Side-chain swaps in an antibody Fv modelled against a Neoroseomonas protein

The target was a carph-isopro domain-containing protein from Neoroseomonas, possibly just one domain of it: MLDDIHISWIPLGMVLRELVSALGGQRVVAERLGVGVTAVSNWVVRDRVPAQHRLTLWQMALDAGLDWTPPGAEALRDKLRGASEAPEAA

The starting binder was an antibody Fv: VH: QVQLVQSGAELKKPGASVKLSCKASGYTFTSYAISWVKQATGQGLEWIGEIDPRRDAAYYNEKFKGRATLTADKSTSTAYMELRSLRSEDSAVYFCARETSNFVLAIWGTGTTVTVSS VL: DIQMTQSPSSLSASVGDRVTITCKASDHIDNYLAWYQQKPGQAPRLLISGASTLQTGVPSRFSGSGTGKDYTLTISSLQPEDFATYYCQQYDTLPYTFGGGTKVEIK

The two are predicted to dock like this:
């Protein structure tokens, strides 16, 4: 089924503002990460997350079925998606 | 090795503009934001803003918004700060500094002295 | 804006003394606090990030502590090369803001 789709352009994943909103808002994300709400607000404005929180936030996105990927992890995301969609060897 | 090389000293008259440069080397330029920090003679440090070369987006301290413009040229790995309508209180050393992945300013240029006098 | 109130503004101490510099934030900054050393004619040098994490190459006589709004830089045994001005800086909230500095003079 996915083999029928011509993918000449893959849309960029969601931005941090969209992820934070989908996870329940800035206060919810701040509480789950153990940081201040102001810190999360500033990350959203800049669309950047400190390295120490990237893996936890990515796990939260994956657990919620959301297509957010930390900056710099796009190659890993693509590798994992390609492996999971590989056809069965003949 | 990571380096930030800043442009040379500037002498300006009130009302003029100045454009300072900060050439980065030793790392992927688009991976980190560069901040600009002002230090007037005998005074403390004041954050002007940052430029994110990946997004071509700048964020400013409100005190400098409207007079400062932060830009980056990815082809030369150079960040710029332009300060317009110069006044005597703009006389200072201006540093560029690169963030770590946790946003702390760890790599600093040597500074550019700007003197504004009539 | 988060104001950073640093004290003392200056101090004199002898080689071997324990020196303590404090920094108070006007709001909680959740350990997003850096300490810098600056010598005359030089750029600031990062000593400590995250309130307590010592940067590579910084002598172990420097340490940082604190939580919430109240933070401390300690030099356990002052050395001649430690005369400088020290600044705290919060990086929790834009705009980033610095303390007013503490000039440490060697007697």
């Amino acid at each position: 089924m996915l083999d029928d789709i011509h993918i000449s352009w893959i849309p960029l994943g969601m931005v941090l503002r969209e992820l934070v909103s989908a996870l329940g808002g800035q206060r919810v994300v701040a509480e789950r990460l153990g940081v201040g709400v102001t810190a999360v607000s500033n990350w959203v404005v800049r669309d950047r997350v400190p390295a120490q929180h990237r893996l936890t936030l990515w796990q939260m996105a994956l657990d919620a079925g959301l297509d957010w990927t930390p900056p710099g992890a796009e190659a890993l995301r693509d590798k994992l998606r390609g492996a999971s969609e590989a056809p069965e060897a003949a | 090795q990571v380096q930030l090389v800043q442009s040379g000293a500037e002498l300006k008259k009130p009302g003029a503009s100045v454009k300072l440069s900060c050439k980065a080397s030793g790392y992927t330029f688009t991976s980190y934001a560069i901040s600009w920090v002002k230090q007037a003679t005998g005074q403390g440090l004041e954050w002007i803003g940052e430029i994110d070369p990946r997004r071509d987006a700048a964020y400013y301290n409100e005190k400098f918004k409207g007079r400062a413009t932060l830009t980056a040229d990815k082809s030369t790995s150079t960040a710029y700060m332009e300060l317009r309508s110069l006044r005597s209180e703009d006389s200072a050393v201006y540093f560029c500094a690169r963030e770590t992945s946790n946003f702390v300013l760890a790599i600093w240029g040597t500074g550019t002295t700007v003197t504004v006098s009539s | 804006d988060i104001q950073m109130t640093q004290s003392p503004s200056s101090l004199s101490a002898s080689v071997g003394d324990r020196v303590t510099i404090t920094c108070k934030a006007s709001d909680h900054i959740d350990n997003y606090l850096a300490w810098y050393q600056q010598k005359p004619g030089q750029a600031p040098r990062l000593l400590i990030s995250g309130a307590s994490t010592l940067q590579t190459g910084v002598p172990s006589r420097f340490s940082g502590s604190g939580t919430g709004k109240d933070y401390t830089l300690t030099i356990s045994s002052l050395q001649p090369e430690d005369f400088a001005t020290y600044y705290c800086q919060q990086y929790d909230t834009l705009p980033y803001t610095f303390g007013g500095g503490t000039k440490v003079e060697i007697k």

The site comprised helical residues T38, A39, N42, W43, V45, R46, A51, Q52 and R54, with loops at G34 to G36 and D47 to P50. The heavy chain mainly faced the stretch from V45 to Q52, including the positively charged R46 and R48, while the light chain reached toward G36, T38 and N42. Antibody residues are labelled heavy or light and numbered sequentially along each chain; unlabelled residues are the target's. All structures and binding effects here were computed, not measured.

The first mutant combined T to K at light position 93 with Y to L at light position 96, and would be expected to bind more weakly than the starting design, then the current lead. Light T93 had rested against T38, and light Y96 had hydrogen-bonded to R46. Leucine cannot make that bond, but the mutant could not be placed reliably on the target, and neither swap could be singled out.

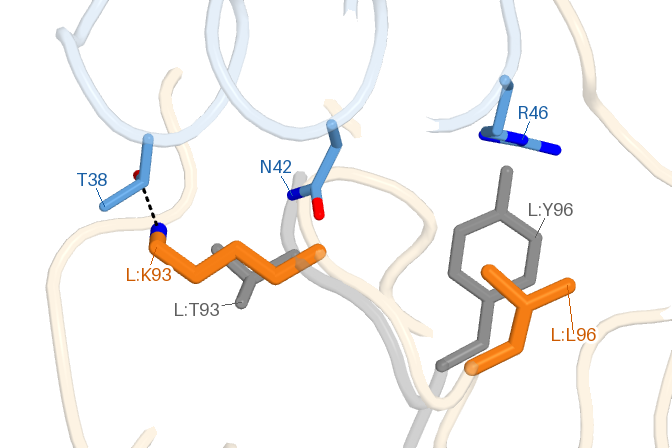
Light T93K and Y96L near T38, N42 and R46, with old side chains gray, new ones orange and target residues blue. In every panel, a dashed line is a polar contact in that particular model; a bond that most other predictions lack is treated as absent in the text.

In the model, D to G at light position 30, in CDR-L1, rendered the binder about as sticky as before. The aspartate had hydrogen-bonded to the backbone of G36, whereas glycine kept no lasting contact. That bond apparently added little in this setting, and the current lead stayed.

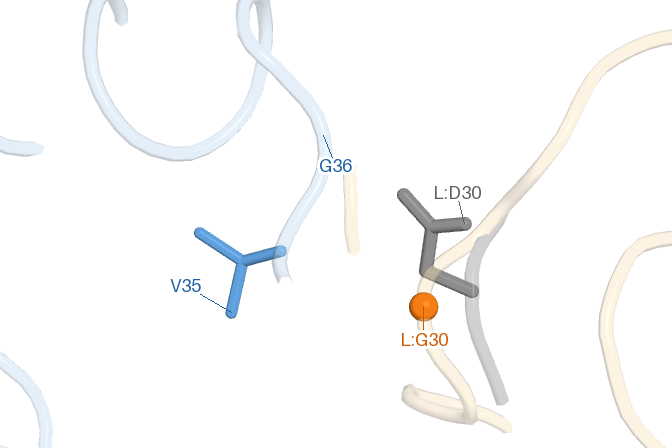
Light D30G beside V35 and G36.

Pairing A to H at heavy position 33 with E to R at heavy position 99 weakened predicted affinity. Heavy A33 had only grazed R48, but heavy E99 had formed a salt bridge with it. No dependable bound structure emerged. Arginine facing arginine may have been repulsive, although the bulkier histidine could also have interfered.

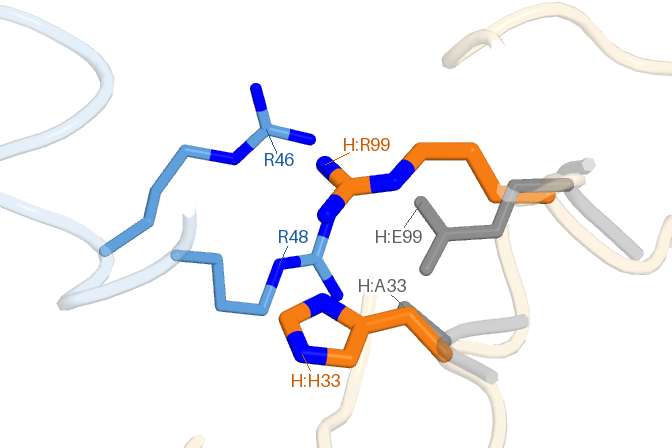
Heavy A33H and E99R near R46 and R48, with the mutant laid onto the earlier design's pose.

With D to Q at light position 92, in CDR-L3, the binder was predicted to bind far better. The aspartate had merely brushed A39 and N42, while the longer, neutral glutamine settled against A39. Next door, light T93 and the backbone of light L94 gained hydrogen bonds to N42, though light L94 stopped packing against it. The extra reach seemed to seat the loop better on the helix. This mutant became the current lead.

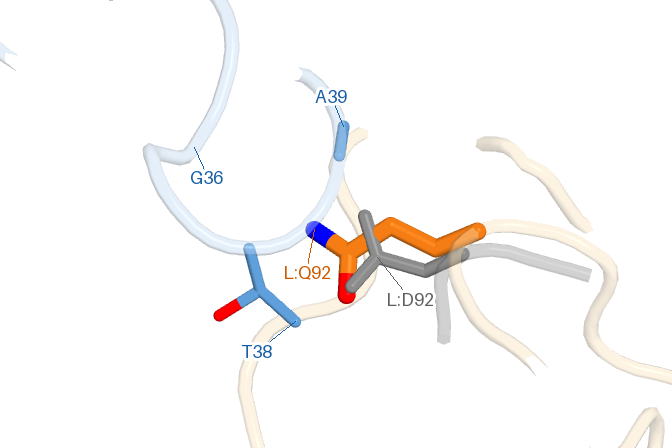
Light D92Q with G36, T38 and A39.

E to Q at heavy position 99, together with N to S at heavy position 102, was expected to weaken binding greatly. Glutamine kept the shape of glutamate without its charge, and the salt bridge to R48 faded to a glancing contact. The shorter serine gave up the asparagine's hydrogen bonds to the backbone of A51 and Q52, and light Y32 lost its bond to Q52. Either CDR-H3 swap could have accounted for the decline.

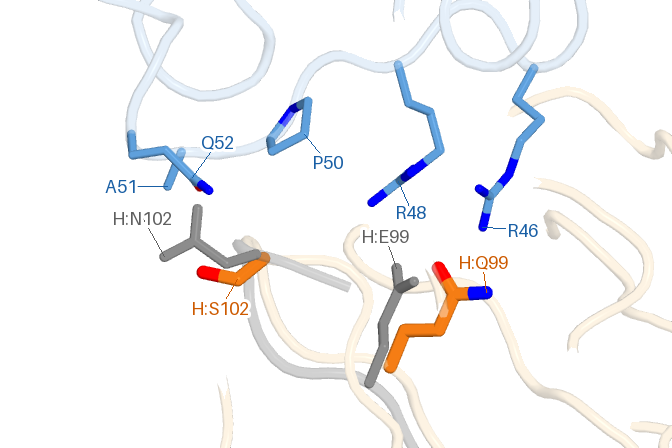
Heavy E99Q and N102S with R46, R48, P50, A51 and Q52.

F to A at heavy position 103 with Y to R at light position 96 made for a far worse predicted binder. The phenylalanine had lain across R46, R48, V49 and P50, and the tyrosine had bonded to R46. The mutant found no trustworthy placement. Alanine presumably left a hollow, and arginine may have brought a like charge too near R46.

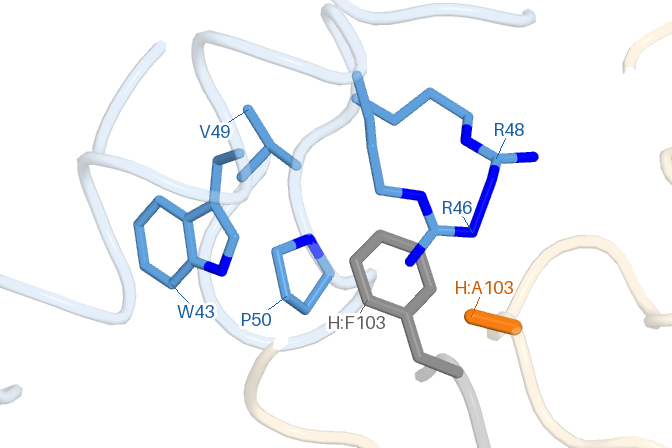
Heavy F103A with W43, R46, R48, V49 and P50.

One would expect Q to N at light position 92 to leave the binder holding the target much more weakly than the current lead did. Asparagine retained the amide but was a methylene shorter, and like the original aspartate it only skimmed A39 and N42. The hydrogen bonds from light T93 and L94 to N42 disappeared, despite some new packing nearby. Removing the negative charge was therefore probably not enough to explain glutamine's advantage; length mattered.

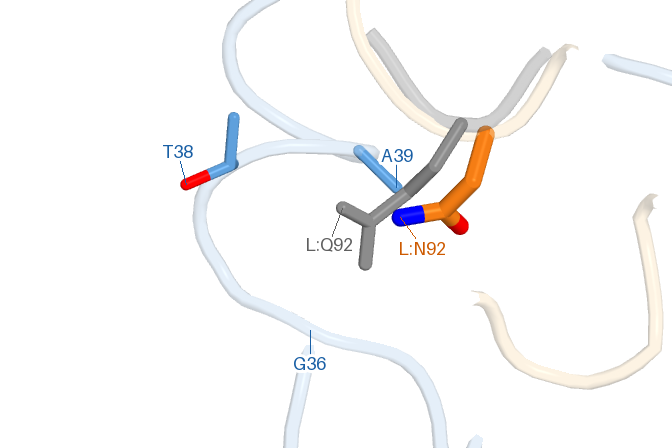
Light Q92N with G36, T38 and A39.

F to M at heavy position 103 and T to R at light position 93 together rendered the modelled binder stickier. The flexible, nonpolar methionine still covered R48, V49 and P50, though no longer R46. The arginine lay against T38 without the threonine's bond to N42, and light Y32 traded its bond to Q52 for packing on W43. These contacts did not clearly explain the gain or assign it to either swap. Both were carried into the current lead.

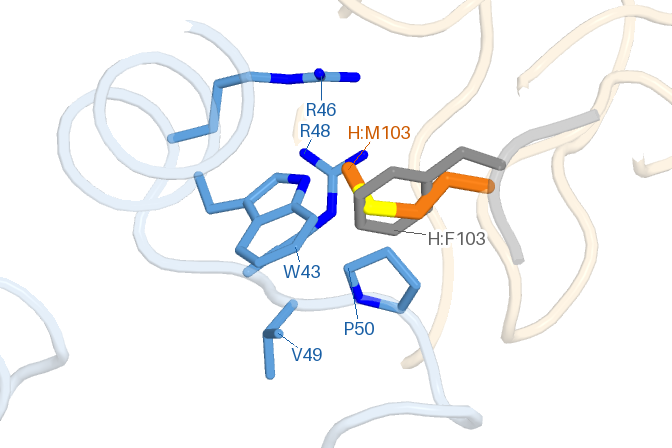
Heavy F103M with W43, R46, R48, V49 and P50.

Combining R to K at light position 93 with L to I at light position 94 lowered predicted affinity. Lysine touched N42 as well as T38. Isoleucine stayed against R46, but the backbone hydrogen bond to N42 was lost, as was the packing of light Y32 on W43. New contacts elsewhere, including a salt bridge from heavy R55 to D47, apparently did not compensate.

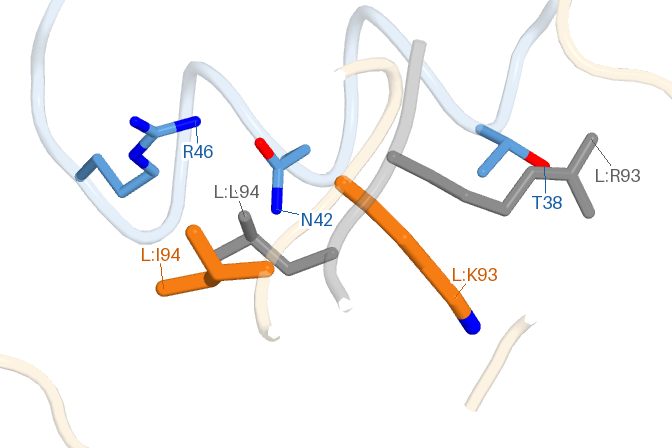
Light R93K and L94I with T38, N42 and R46.

With R to K at light position 93 alone, the binder was predicted to bind far worse than the current lead. Lysine again lay against T38 and N42, and light Y32 again left W43. Since the charge was unchanged, arginine's longer reach or flat guanidinium group probably mattered. The result also suggested that isoleucine had softened the previous mutant's loss, if anything.

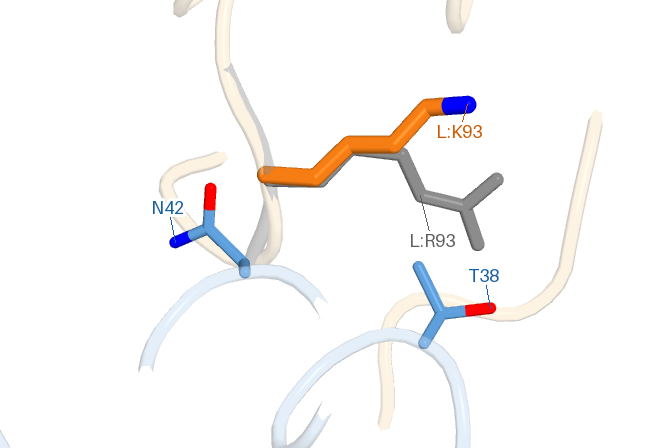
Light R93K with T38 and N42, with the old binder laid onto the new pose.

E to D at heavy position 50 and Y to E at heavy position 59, both in CDR-H2, were expected to weaken binding sharply. Heavy E50 had bridged R46 and R48, but the shorter aspartate reached only R46. Heavy E59 kept contact with V45 while losing the tyrosine's bond to its backbone and the packing on R46. R48 also lost heavy E99 and M103 as partners and came close to the like-charged heavy R54. Added negative charge seemed no substitute for well-placed charge.

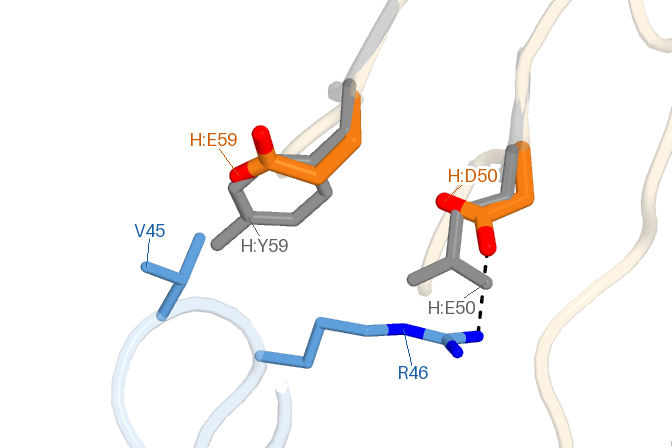
Heavy E50D and Y59E with V45 and R46, with the old binder laid onto the new pose.

T to D at heavy position 100 with Y to M at light position 32 made for a better predicted binder. Heavy position 100 had no persistent target contact before or after. Methionine kept the tyrosine's packing on W43 and gave up its hydrogen bond to H53. Meanwhile heavy M103 reached W43, and heavy D52 formed a salt bridge with R48. Closer nonpolar packing or an indirect effect of the new charge might have helped, but the swaps were not tested apart. The pair joined the current lead.

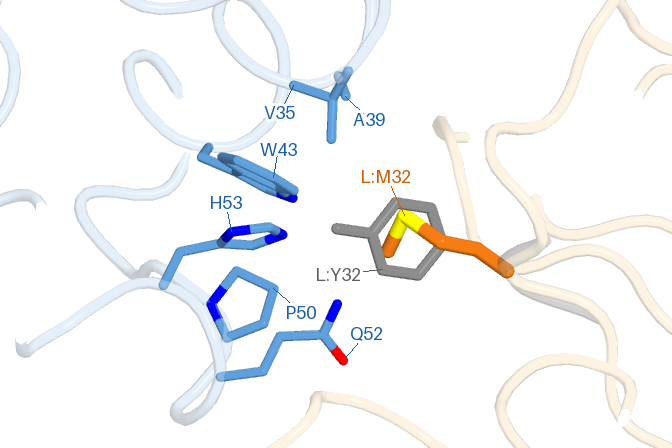
Light Y32M with V35, A39, W43, P50, Q52 and H53.

One would expect the mutant with D to N at light position 30 to bind more weakly. Asparagine remained against V35 but lost the bond to the G36 backbone, and light Q92 lost a hydrogen bond to T38 that the current lead had acquired. Glycine had forfeited the G36 bond without a predicted penalty in the starting design, so the cost here may have reflected the changed surroundings or the disturbance of light Q92.

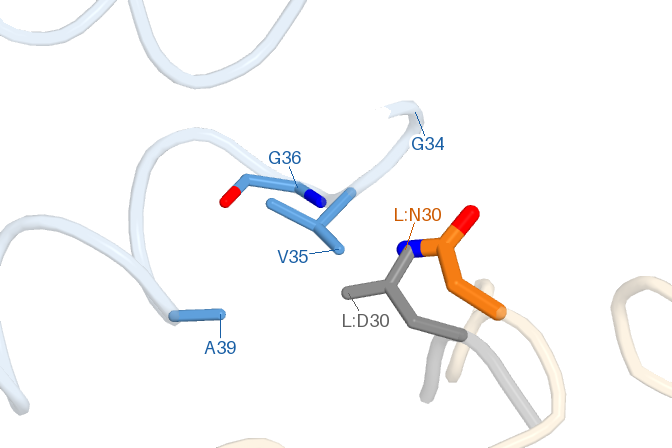
Light D30N with G34, V35, G36 and A39.

R to K at heavy position 55 with D to E at light position 30 rendered the binder less sticky in the model. Glutamate preserved the contacts with V35 and G36. Lysine stayed against D47 and formed a salt bridge with it, but dropped the arginine's hydrogen bond to the R46 backbone. That exchange may have been unfavorable, though a cost from the longer glutamate could not be excluded.

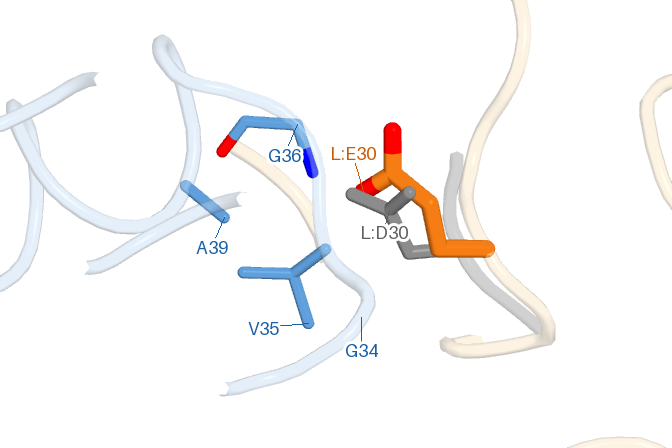
Light D30E with G34, V35, G36 and A39.

D to Y at heavy position 52 with Q to S at light position 92 greatly reduced predicted affinity. Tyrosine leaned on R48 in place of the salt bridge. Serine lost the glutamine's bond to T38 and made only faint contact with A39 and N42, like the other short residues tried there. Heavy R54 also lost its hold on D47, and light R93 its hydrogen bond to T38. Both swaps plausibly contributed.

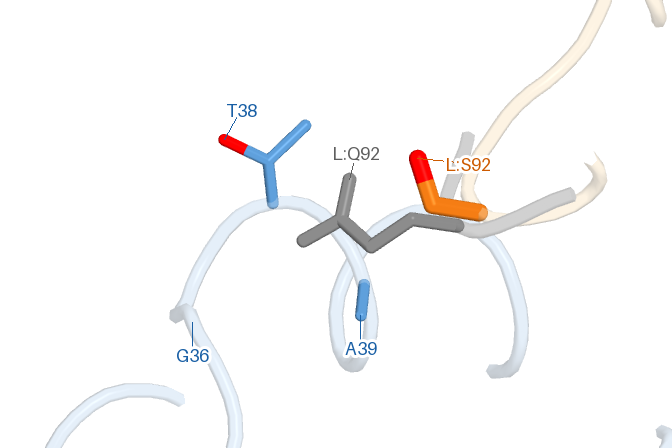
Light Q92S with G36, T38 and A39.

The best design overall carried heavy D100 and M103 with light M32, Q92 and R93. It had a confidently modelled interface and was predicted to bind far better than the start: VH: QVQLVQSGAELKKPGASVKLSCKASGYTFTSYAISWVKQATGQGLEWIGEIDPRRDAAYYNEKFKGRATLTADKSTSTAYMELRSLRSEDSAVYFCAREDSNMVLAIWGTGTTVTVSS VL: DIQMTQSPSSLSASVGDRVTITCKASDHIDNMLAWYQQKPGQAPRLLISGASTLQTGVPSRFSGSGTGKDYTLTISSLQPEDFATYYCQQYQRLPYTFGGGTKVEIK

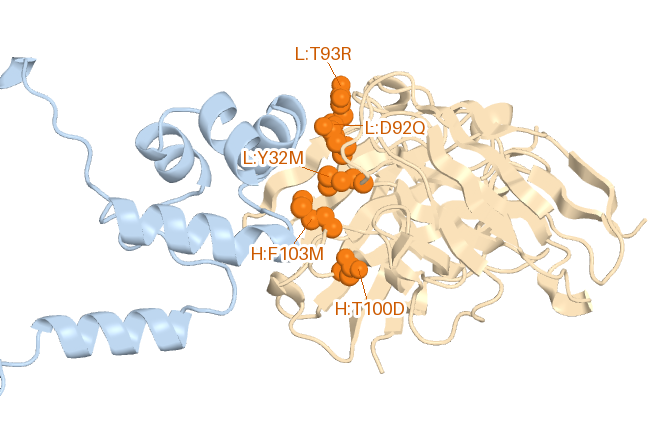
The final complex, with the target pale blue, the binder pale orange and side chains differing from the start as orange spheres.

The predictions favored acidic side chains around R46 and R48, supplied by heavy E50, D52 and E99, and nonpolar cover for W43, V49 and P50, supplied by heavy M103 with light M32 on W43. The best design also kept hydrogen bonds to the target backbone from heavy R54, R55, Y59, S101 and N102 and light D30, along with light Y96 bonded to R46 and light L94 to N42. The clearest single-swap evidence lay beside T38 and A39, where light position 92 favored glutamine over shorter residues and light position 93 favored arginine over lysine. Asparagine at light position 30 was disfavored. So were mutants that shortened, neutralized or reversed the acids facing R48, or stripped the bulk from heavy position 103, although those swaps always came in pairs. Even conservative replacements often fared poorly, suggesting that this surface asked for the right reach and shape as well as the right charge.